Minibinder design against a Flavobacteriales ApaG domain

The binder covers a patch of β-strands and adjoining loops on an ApaG domain-containing protein from Flavobacteriales. The patch holds aromatic and aliphatic side chains interspersed with glycines, along with a lysine, an asparagine and a short helix near the C-terminus. All structures and binding outcomes here come from computation, not from experiment.

Target sequence: MMFSKITSNIRVSVIPEYDSKNSYPSENRYVFKYNITIENDGDFPIKVLKRKWLIFDVGFGYTEIIGDGIIGLTPEIRKGENFAYFSNVMLRSGVGNMSGKYLVKNMDTQENFEIDIPKFNLLSEVLSN

Starting binder, 90 residues: MNAFEFLYEIFKEPFKLFGFSEEELLKFLEEDINLPDFYTIELSEANKKYIENTTEFIIEEGSKMKTKEEKIKFFKIVKKAAIEYMKRNQ

Structure prediction before any mutation:
Amino acid sequence: MMFSKITSNIRVSVIPEYDSKNSYPSENRYVFKYNITIENDGDFPIKVLKRKWLIFDVGFGYTEIIGDGIIGLTPEIRKGENFAYFSNVMLRSGVGNMSGKYLVKNMDTQENFEIDIPKFNLLSEVLSN
Amino acid sequence: MNAFEFLYEIFKEPFKLFGFSEEELLKFLEEDINLPDFYTIELSEANKKYIENTTEFIIEEGSKMKTKEEKIKFFKIVKKAAIEYMKRNQ
Repeated sequence: MMFSKITSNIRVSVIPEYDSKNSYPSENRYVFKYNITIENDGDFPIKVLKRKWLIFDVGFGYTEIIGDGIIGLTPEIRKGENFAYFSNVMLRSGVGNMSGKYLVKNMDTQENFEIDIPKFNLLSEVLSN
Repeated sequence: MNAFEFLYEIFKEPFKLFGFSEEELLKFLEEDINLPDFYTIELSEANKKYIENTTEFIIEEGSKMKTKEEKIKFFKIVKKAAIEYMKRNQ
């Protein structure tokens, strides 16, 4: 299932999936892979500078992650282009959600602004059986 | 509030929305619960937000399920997770 949100003509889309190969339910370790696409339908190039994640684990509460770039990169996304990547998250209860923001730079003006990452729910397929 | 009241606040809206009776809700809340009645949860702003977010999660994911039986299996998973949260936040 895909989650999507537009901020300032930039679309962030997320497809999460349960990663059974790297999960250990007996140890309260439920891993999810999430695939993200950032599409620049705006009028200027952007550079992704920072990410902020809010992770909600129904059994363990909130965790905030702030970091530089994404997957070790600060990609520049030109007008009409997109950038795609994947990453992983672990929930100890196997149920919860993530949401967040990217800090990006308008490469024409050098001004920074935030774009939203849509909230996406995480539910382990093992638990849903 | 006690453990039962905390779970009631989480599940009352989802149960009503999905067409369960109050009797079904109370039966569900009483099943498999092992927390002592004296267990006290402060209704802090953090716990109010937790209830809101968890209730929203239940409604969003529950609405994708076709049958009441499927919903109950899912609610039990969330109930177990919420009990773990309460144990860690008393």

The binder meets the target through its third and fourth helices. On helix 3, Y50 and N53 lie against target F56, F57 covers target V95, G96 and N121, and E56, E60 and E61 make polar contacts around target K119 and N121. On helix 4, F74 and I77 meet target L123 and L127, while A81, E84, Y85 and R88 follow the target from V58 to G61.

Every mutation is in the binder. Each step is made from the current lead, initially the starting design, and compared with it. Mutations are carried forward only when the variant becomes the new lead.

Step 1. R88Y replaces a helix 4 arginine that rests on target F60, close to the like charge of target R92. The variant comes out behind in the prediction. Tyrosine keeps the F60 contact and removes the charge pairing, but adds no new interaction. Relieving that repulsion is apparently not enough on its own, and the contacts do not explain the loss.

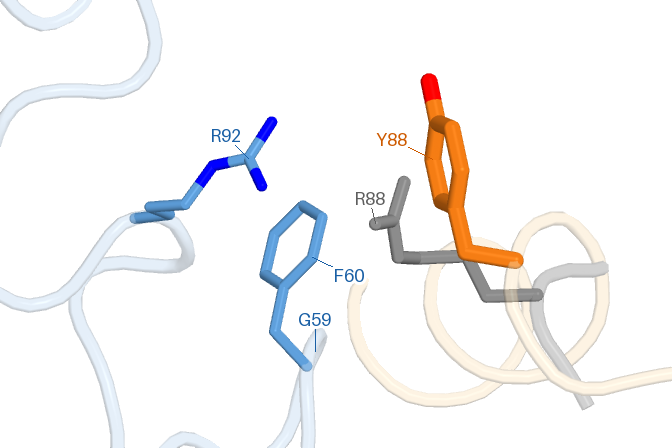
R88Y beside target G59, F60 and R92, with the old side chain in gray, the new one in orange and target residues in blue. These views use one predicted model apiece and draw its polar contacts as dashes; the discussion ignores those that don't recur across predictions.

Step 2. E61L changes a helix 3 glutamate that lies against target N121 and hydrogen bonds to it. The calculation disfavors the change. Leucine touches target N121 and L123 but cannot form the hydrogen bond. Binder E60 also loses its bond to N121, and binder F74 leaves L123. Although binder F57 and I77 gain nonpolar contacts, these probably do not make up for leaving the asparagine without its polar partners.

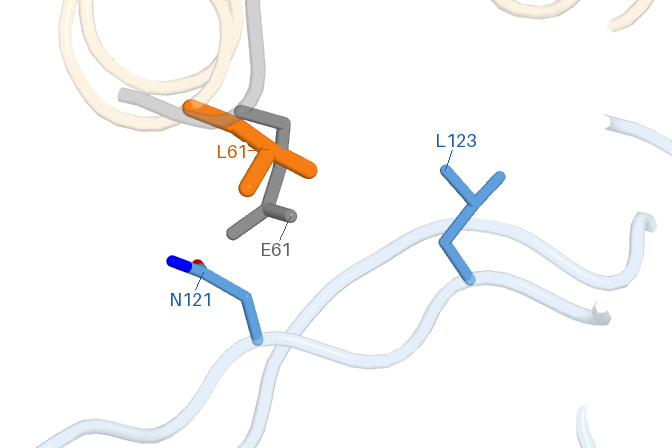
E61L with target N121 and L123.

Step 3. E56R reverses the charge of a helix 3 residue that forms a salt bridge with target K119. The result is expected to be a weaker binder. The arginine sits near the same lysine, so an attraction becomes a repulsion, which is the likely cause.

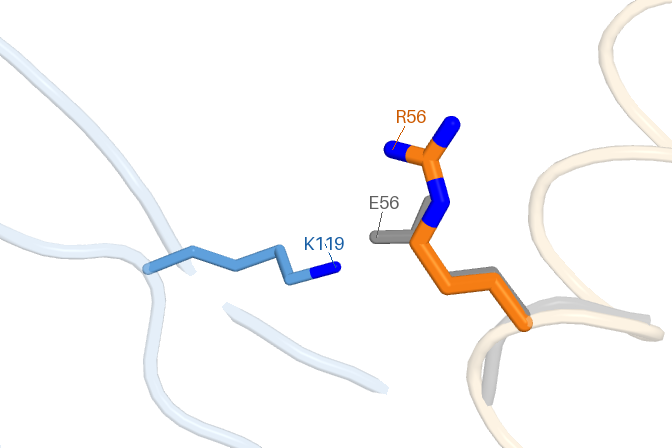
E56R next to target K119.

Step 4. E61D/Y85R alters both helices. Binder E61 hydrogen bonds to target N121, while binder Y85 lies over target G59 and G61 and makes a backbone-to-backbone hydrogen bond with G59. The pair comes out far behind in the prediction. No reliable bound arrangement emerges, so there are no new contacts to read. Aspartate may be too short to reach N121, and arginine may cover the glycines poorly, but the two effects cannot be separated.

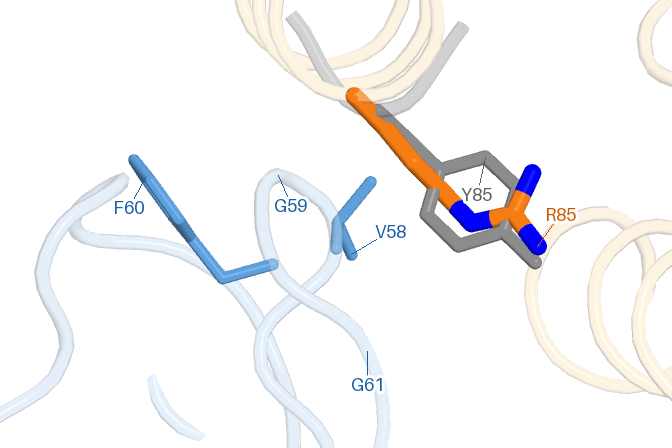
Y85R overlaid on the current lead's pose, with target V58, G59, F60 and G61.

Step 5. I77M/A81E changes the helix 4 residues that touch target L127 and V58, respectively. This variant is predicted to bind much more weakly. Methionine keeps the L127 contact, and glutamate presses against target V58, S93 and V95. Binder Y85 loses its backbone bond to target G59 and binder E84 leaves target F60, though binder R88 gains a bond to G59. A carboxylate crowded between valines is a plausible cause, but neither mutation is tested alone.

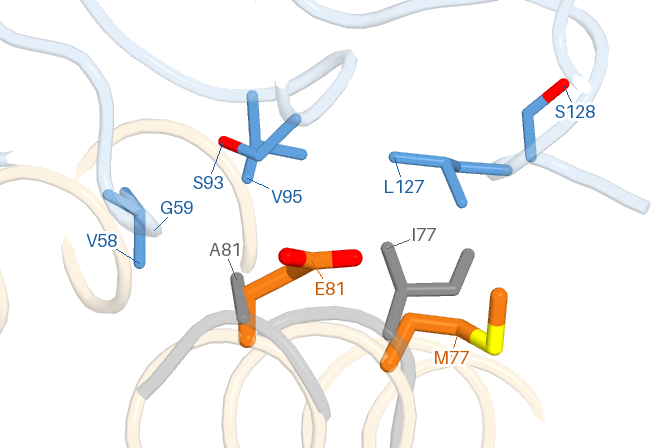
I77M/A81E among target V58, S93, V95 and L127.

Step 6. F57A removes the helix 3 ring that covers target V95, G96 and N121. The change is computed to be strongly unfavorable, and the binder can no longer be placed on the target with confidence. Glycine has no side chain, so the surface at G96 presumably needs nonpolar bulk from the binder, more than a methyl group supplies.

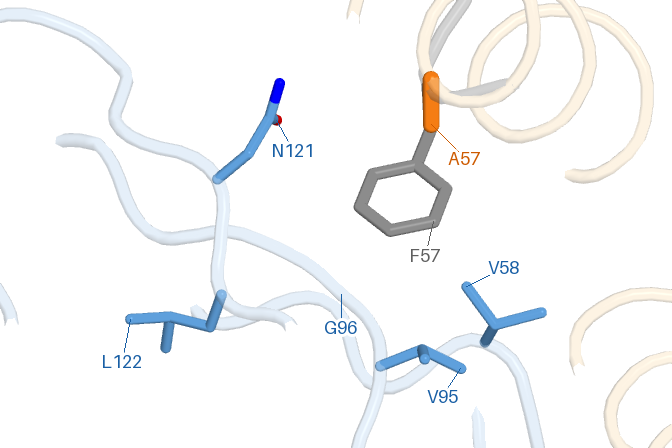
F57A superimposed on the current lead's pose, with target V95, G96 and N121.

Step 7. Y85L replaces the tyrosine that spans target G59 and G61 and bonds to G59 through its backbone. The calculation strongly disfavors it. Leucine touches target G59 and F60, but the G61 contact and the backbone bond are gone. Binder E60 also loses its salt bridge to target K119, while binder N53 and R88 pick up hydrogen bonds. A flat ring probably lies along the glycines in a way that a branched side chain cannot.

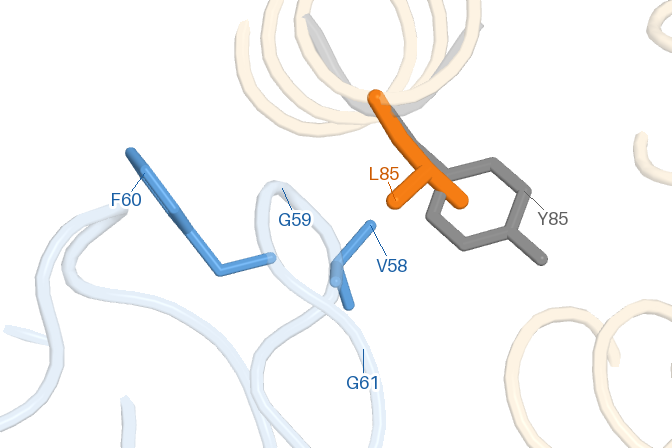
Y85L beside target V58, G59, F60 and G61.

Step 8. A82R/Y85V pairs a change at an alanine that only grazes target V58 with another substitution of the tyrosine over target G59 and G61. A much weaker binder is expected. Valine reaches only G59, the arginine makes little contact, and the binder shifts on the target. Helix 3 gains some nonpolar contacts but loses those from Y50 to target F56, N53 to target Y62, and E56 to target K119. The result fits a need for the ring at position 85, although A82R may contribute.

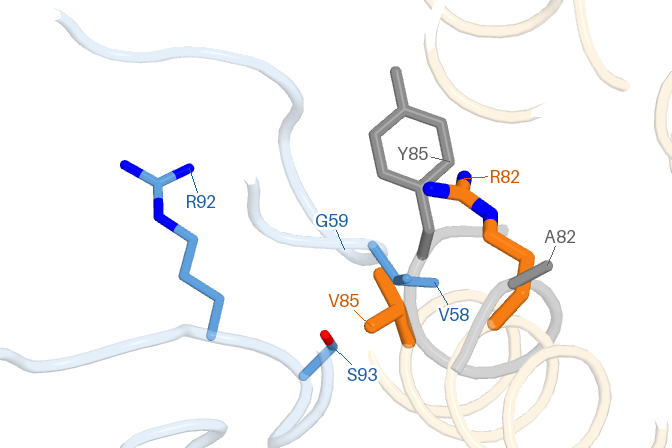
A82R/Y85V, with the previous binder overlaid on the new pose, near target V58, G59, R92 and S93.

Step 9. A46Y puts a large aromatic side chain at a helix 3 position that has no consistent contact with the target. The variant comes out ahead in the prediction and becomes the current lead. The tyrosine lies against target Y62 and hydrogen bonds to its backbone. Extending the interface in this way appears to outweigh the loss of contact between binder E84 and target F60.

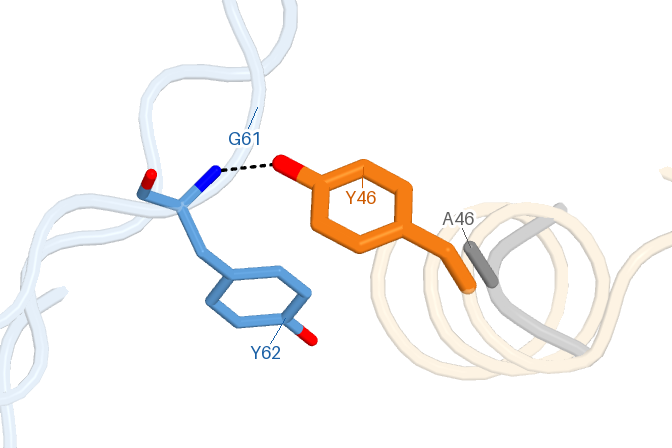
A46Y with target G61 and Y62.

Step 10. Y46P exchanges that tyrosine, which touches and bonds to target Y62, for proline. It is predicted to bind more weakly, so Y46 stays. Proline makes no lasting target contact, and binder Y85 loses a contact with target F60. Giving up the Y62 interactions is the simplest explanation, and proline may also disturb the helix.

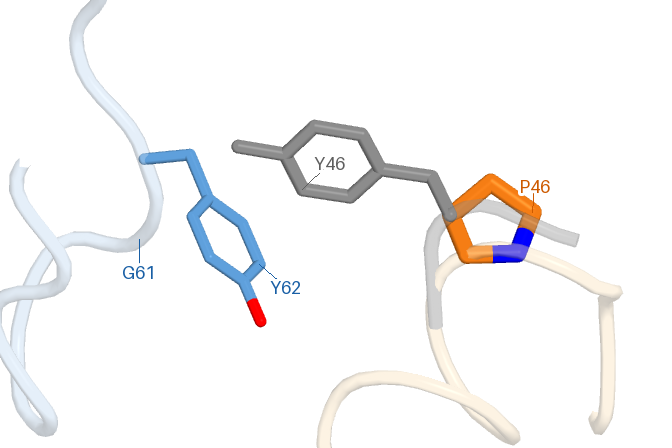
Y46P near target G61 and Y62.

Step 11. V78A/R88L shrinks a valine that brushes target V58 and replaces the arginine on target F60. The combination is computed to be unfavorable. Alanine still brushes V58, leucine still meets F60, and binder K73 gains a hydrogen bond to the backbone of target N129. These contacts give no clear reason for the decline. As in step 1, a more hydrophobic residue at 88 comes with no gain, though V78A could be responsible here.

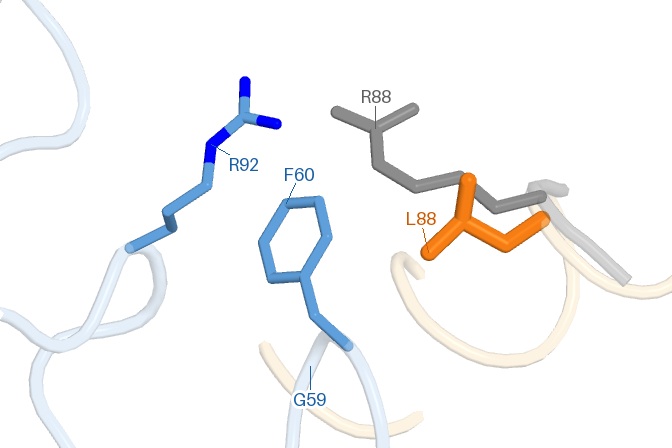
R88L with target G59, F60 and R92.

Step 12. A82L/E84F makes two helix 4 positions more hydrophobic. In the current lead, they only skim target V58 and G59, respectively. The variant falls far behind in the prediction. Leucine now sits against V58, phenylalanine meets target F60, and binder Y50 reaches target G61. However, binder Y85 loses both its G61 contact and its backbone bond to G59. The added bulk may push Y85 out of place, costing more than the new contacts return.

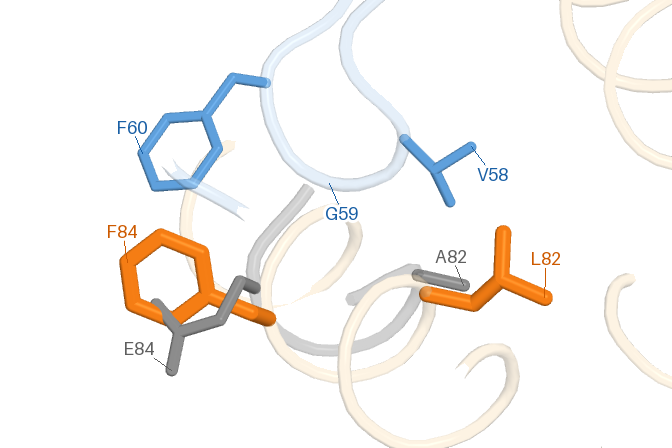
A82L/E84F beside target V58, G59 and F60.

Step 13. T54D introduces a charge at a helix 3 threonine in only light contact with target F56 and V58. It is strongly disfavored by the calculation, which finds no dependable binding pose. A likely reason is that aspartate would have to shed its water beside these nonpolar residues with no charged partner. A position can make little contact and still be restrictive.

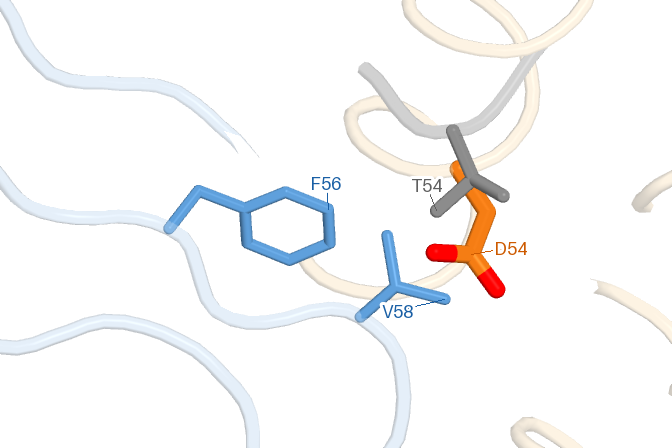
T54D near target F56 and V58.

Step 14. K79L/R88N changes a helix 4 lysine with no regular target contact, together with the arginine on target F60. The variant is expected to be a stronger binder and takes over as the current lead. Asparagine keeps the F60 contact and hydrogen bonds to the backbone of target G59, and binder E84 returns to F60. L79 stays off the interface. The new bond, which neither tyrosine nor leucine makes at 88, is a plausible source of the gain, but an indirect effect of K79L cannot be excluded.

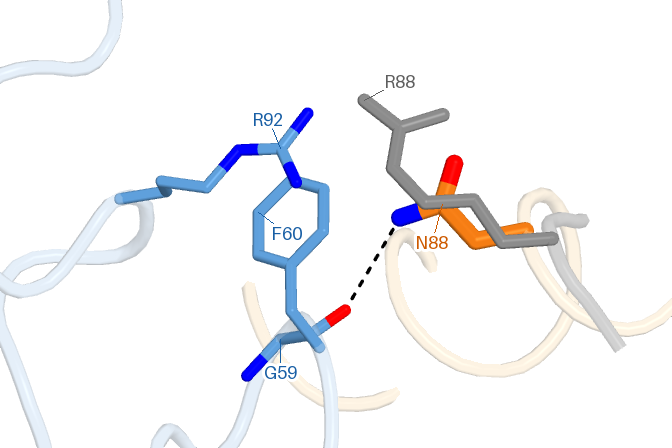
R88N with target G59, F60 and R92.

Step 15. F57L puts an aliphatic side chain in place of the ring over target V95, G96 and N121. Predicted binding is about the same, and the current lead keeps F57. Leucine covers V95 and G96 but not N121, and binder T54 settles against target V58. Read with step 6, this suggests that the position needs hydrophobic bulk more than aromaticity.

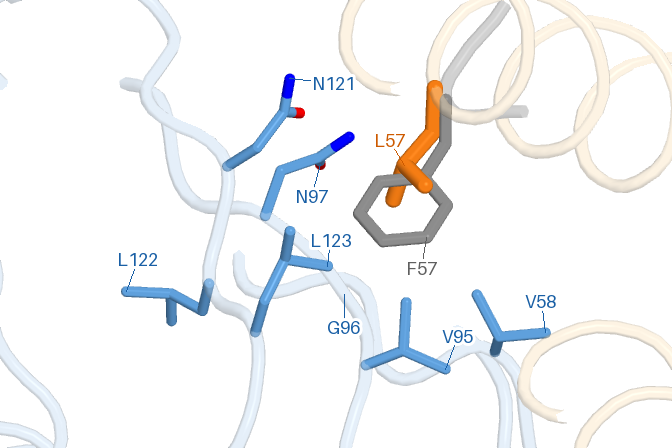
F57L among target V58, V95, G96 and N121.

Step 16. F74K/A81T replaces the helix 4 residues in contact with target L123 and V58, respectively. The pair is computed to be highly unfavorable. Lysine leaves L123 and only brushes target L127 and S128, while threonine stays on V58. Binder K49 loses a backbone hydrogen bond to target Y62, and binder E60 loses its salt bridge to target K119. Uncovering L123 probably hurts, but so may the larger residue at 81, as suspected in step 5.

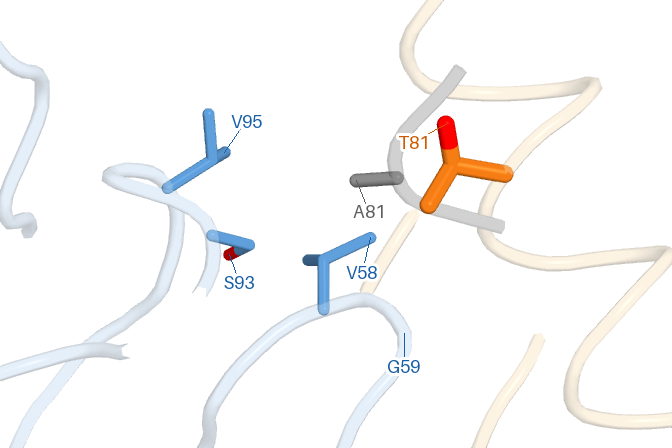
A81T with target V58, G59, S93 and V95.

Step 17. N53D adds a negative charge at a helix 3 residue that touches target F56 and Y62 and hydrogen bonds to target Y62 and N97. The calculation favors the variant, which becomes the current lead. Aspartate keeps the F56 contact and the Y62 bond but not the N97 bond, and binder K49 now lies against Y62. A carboxylate may accept a stronger hydrogen bond from the tyrosine, although the contacts alone do not establish this.

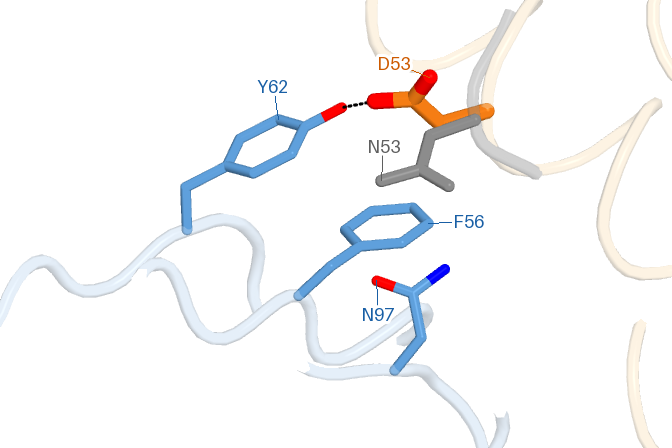
N53D with target F56, Y62 and N97.

The best design overall is the lead from step 17, which carries A46Y/N53D/K79L/R88N. It is predicted to bind much more tightly than the starting design, and its interface is modelled with confidence.

Final binder: MNAFEFLYEIFKEPFKLFGFSEEELLKFLEEDINLPDFYTIELSEYNKKYIEDTTEFIIEEGSKMKTKEEKIKFFKIVLKAAIEYMKNNQ

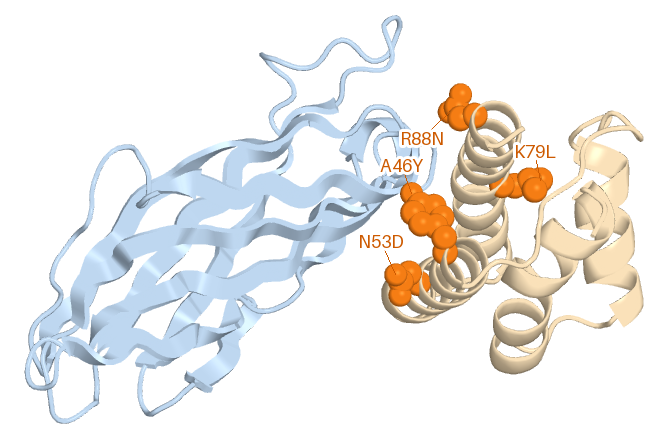
The whole final complex, with the target in pale blue, the binder in pale orange and the side chains that differ from the start as orange spheres.

The predictions favor a binder that covers this target's nonpolar center closely and meets the surrounding polar groups with suitable partners. Binder position 57 needs a substantial hydrophobic side chain, phenylalanine or leucine, over target V95 and G96. Position 85 does best with tyrosine along target G59 and G61, with its backbone bond intact. Binder Y50 stays on target F56 and V58 in the final design, and paired mutations tentatively support a small residue at 81 and a hydrophobic one at 74.

Around that center, the calculations favor tyrosine at binder position 46 and aspartate at 53, both engaging target Y62, and glutamates at 56 and 61 facing target K119 and N121, where binder E60 also contributes. Asparagine at 88, favored together with L79, reaches the backbone of target G59. The changes to avoid, by these predictions, are a positive charge facing target K119, a carboxylate beside target V58 from position 54 or possibly 81, and hydrophobic substitutions that gain contact at the expense of existing hydrogen bonds.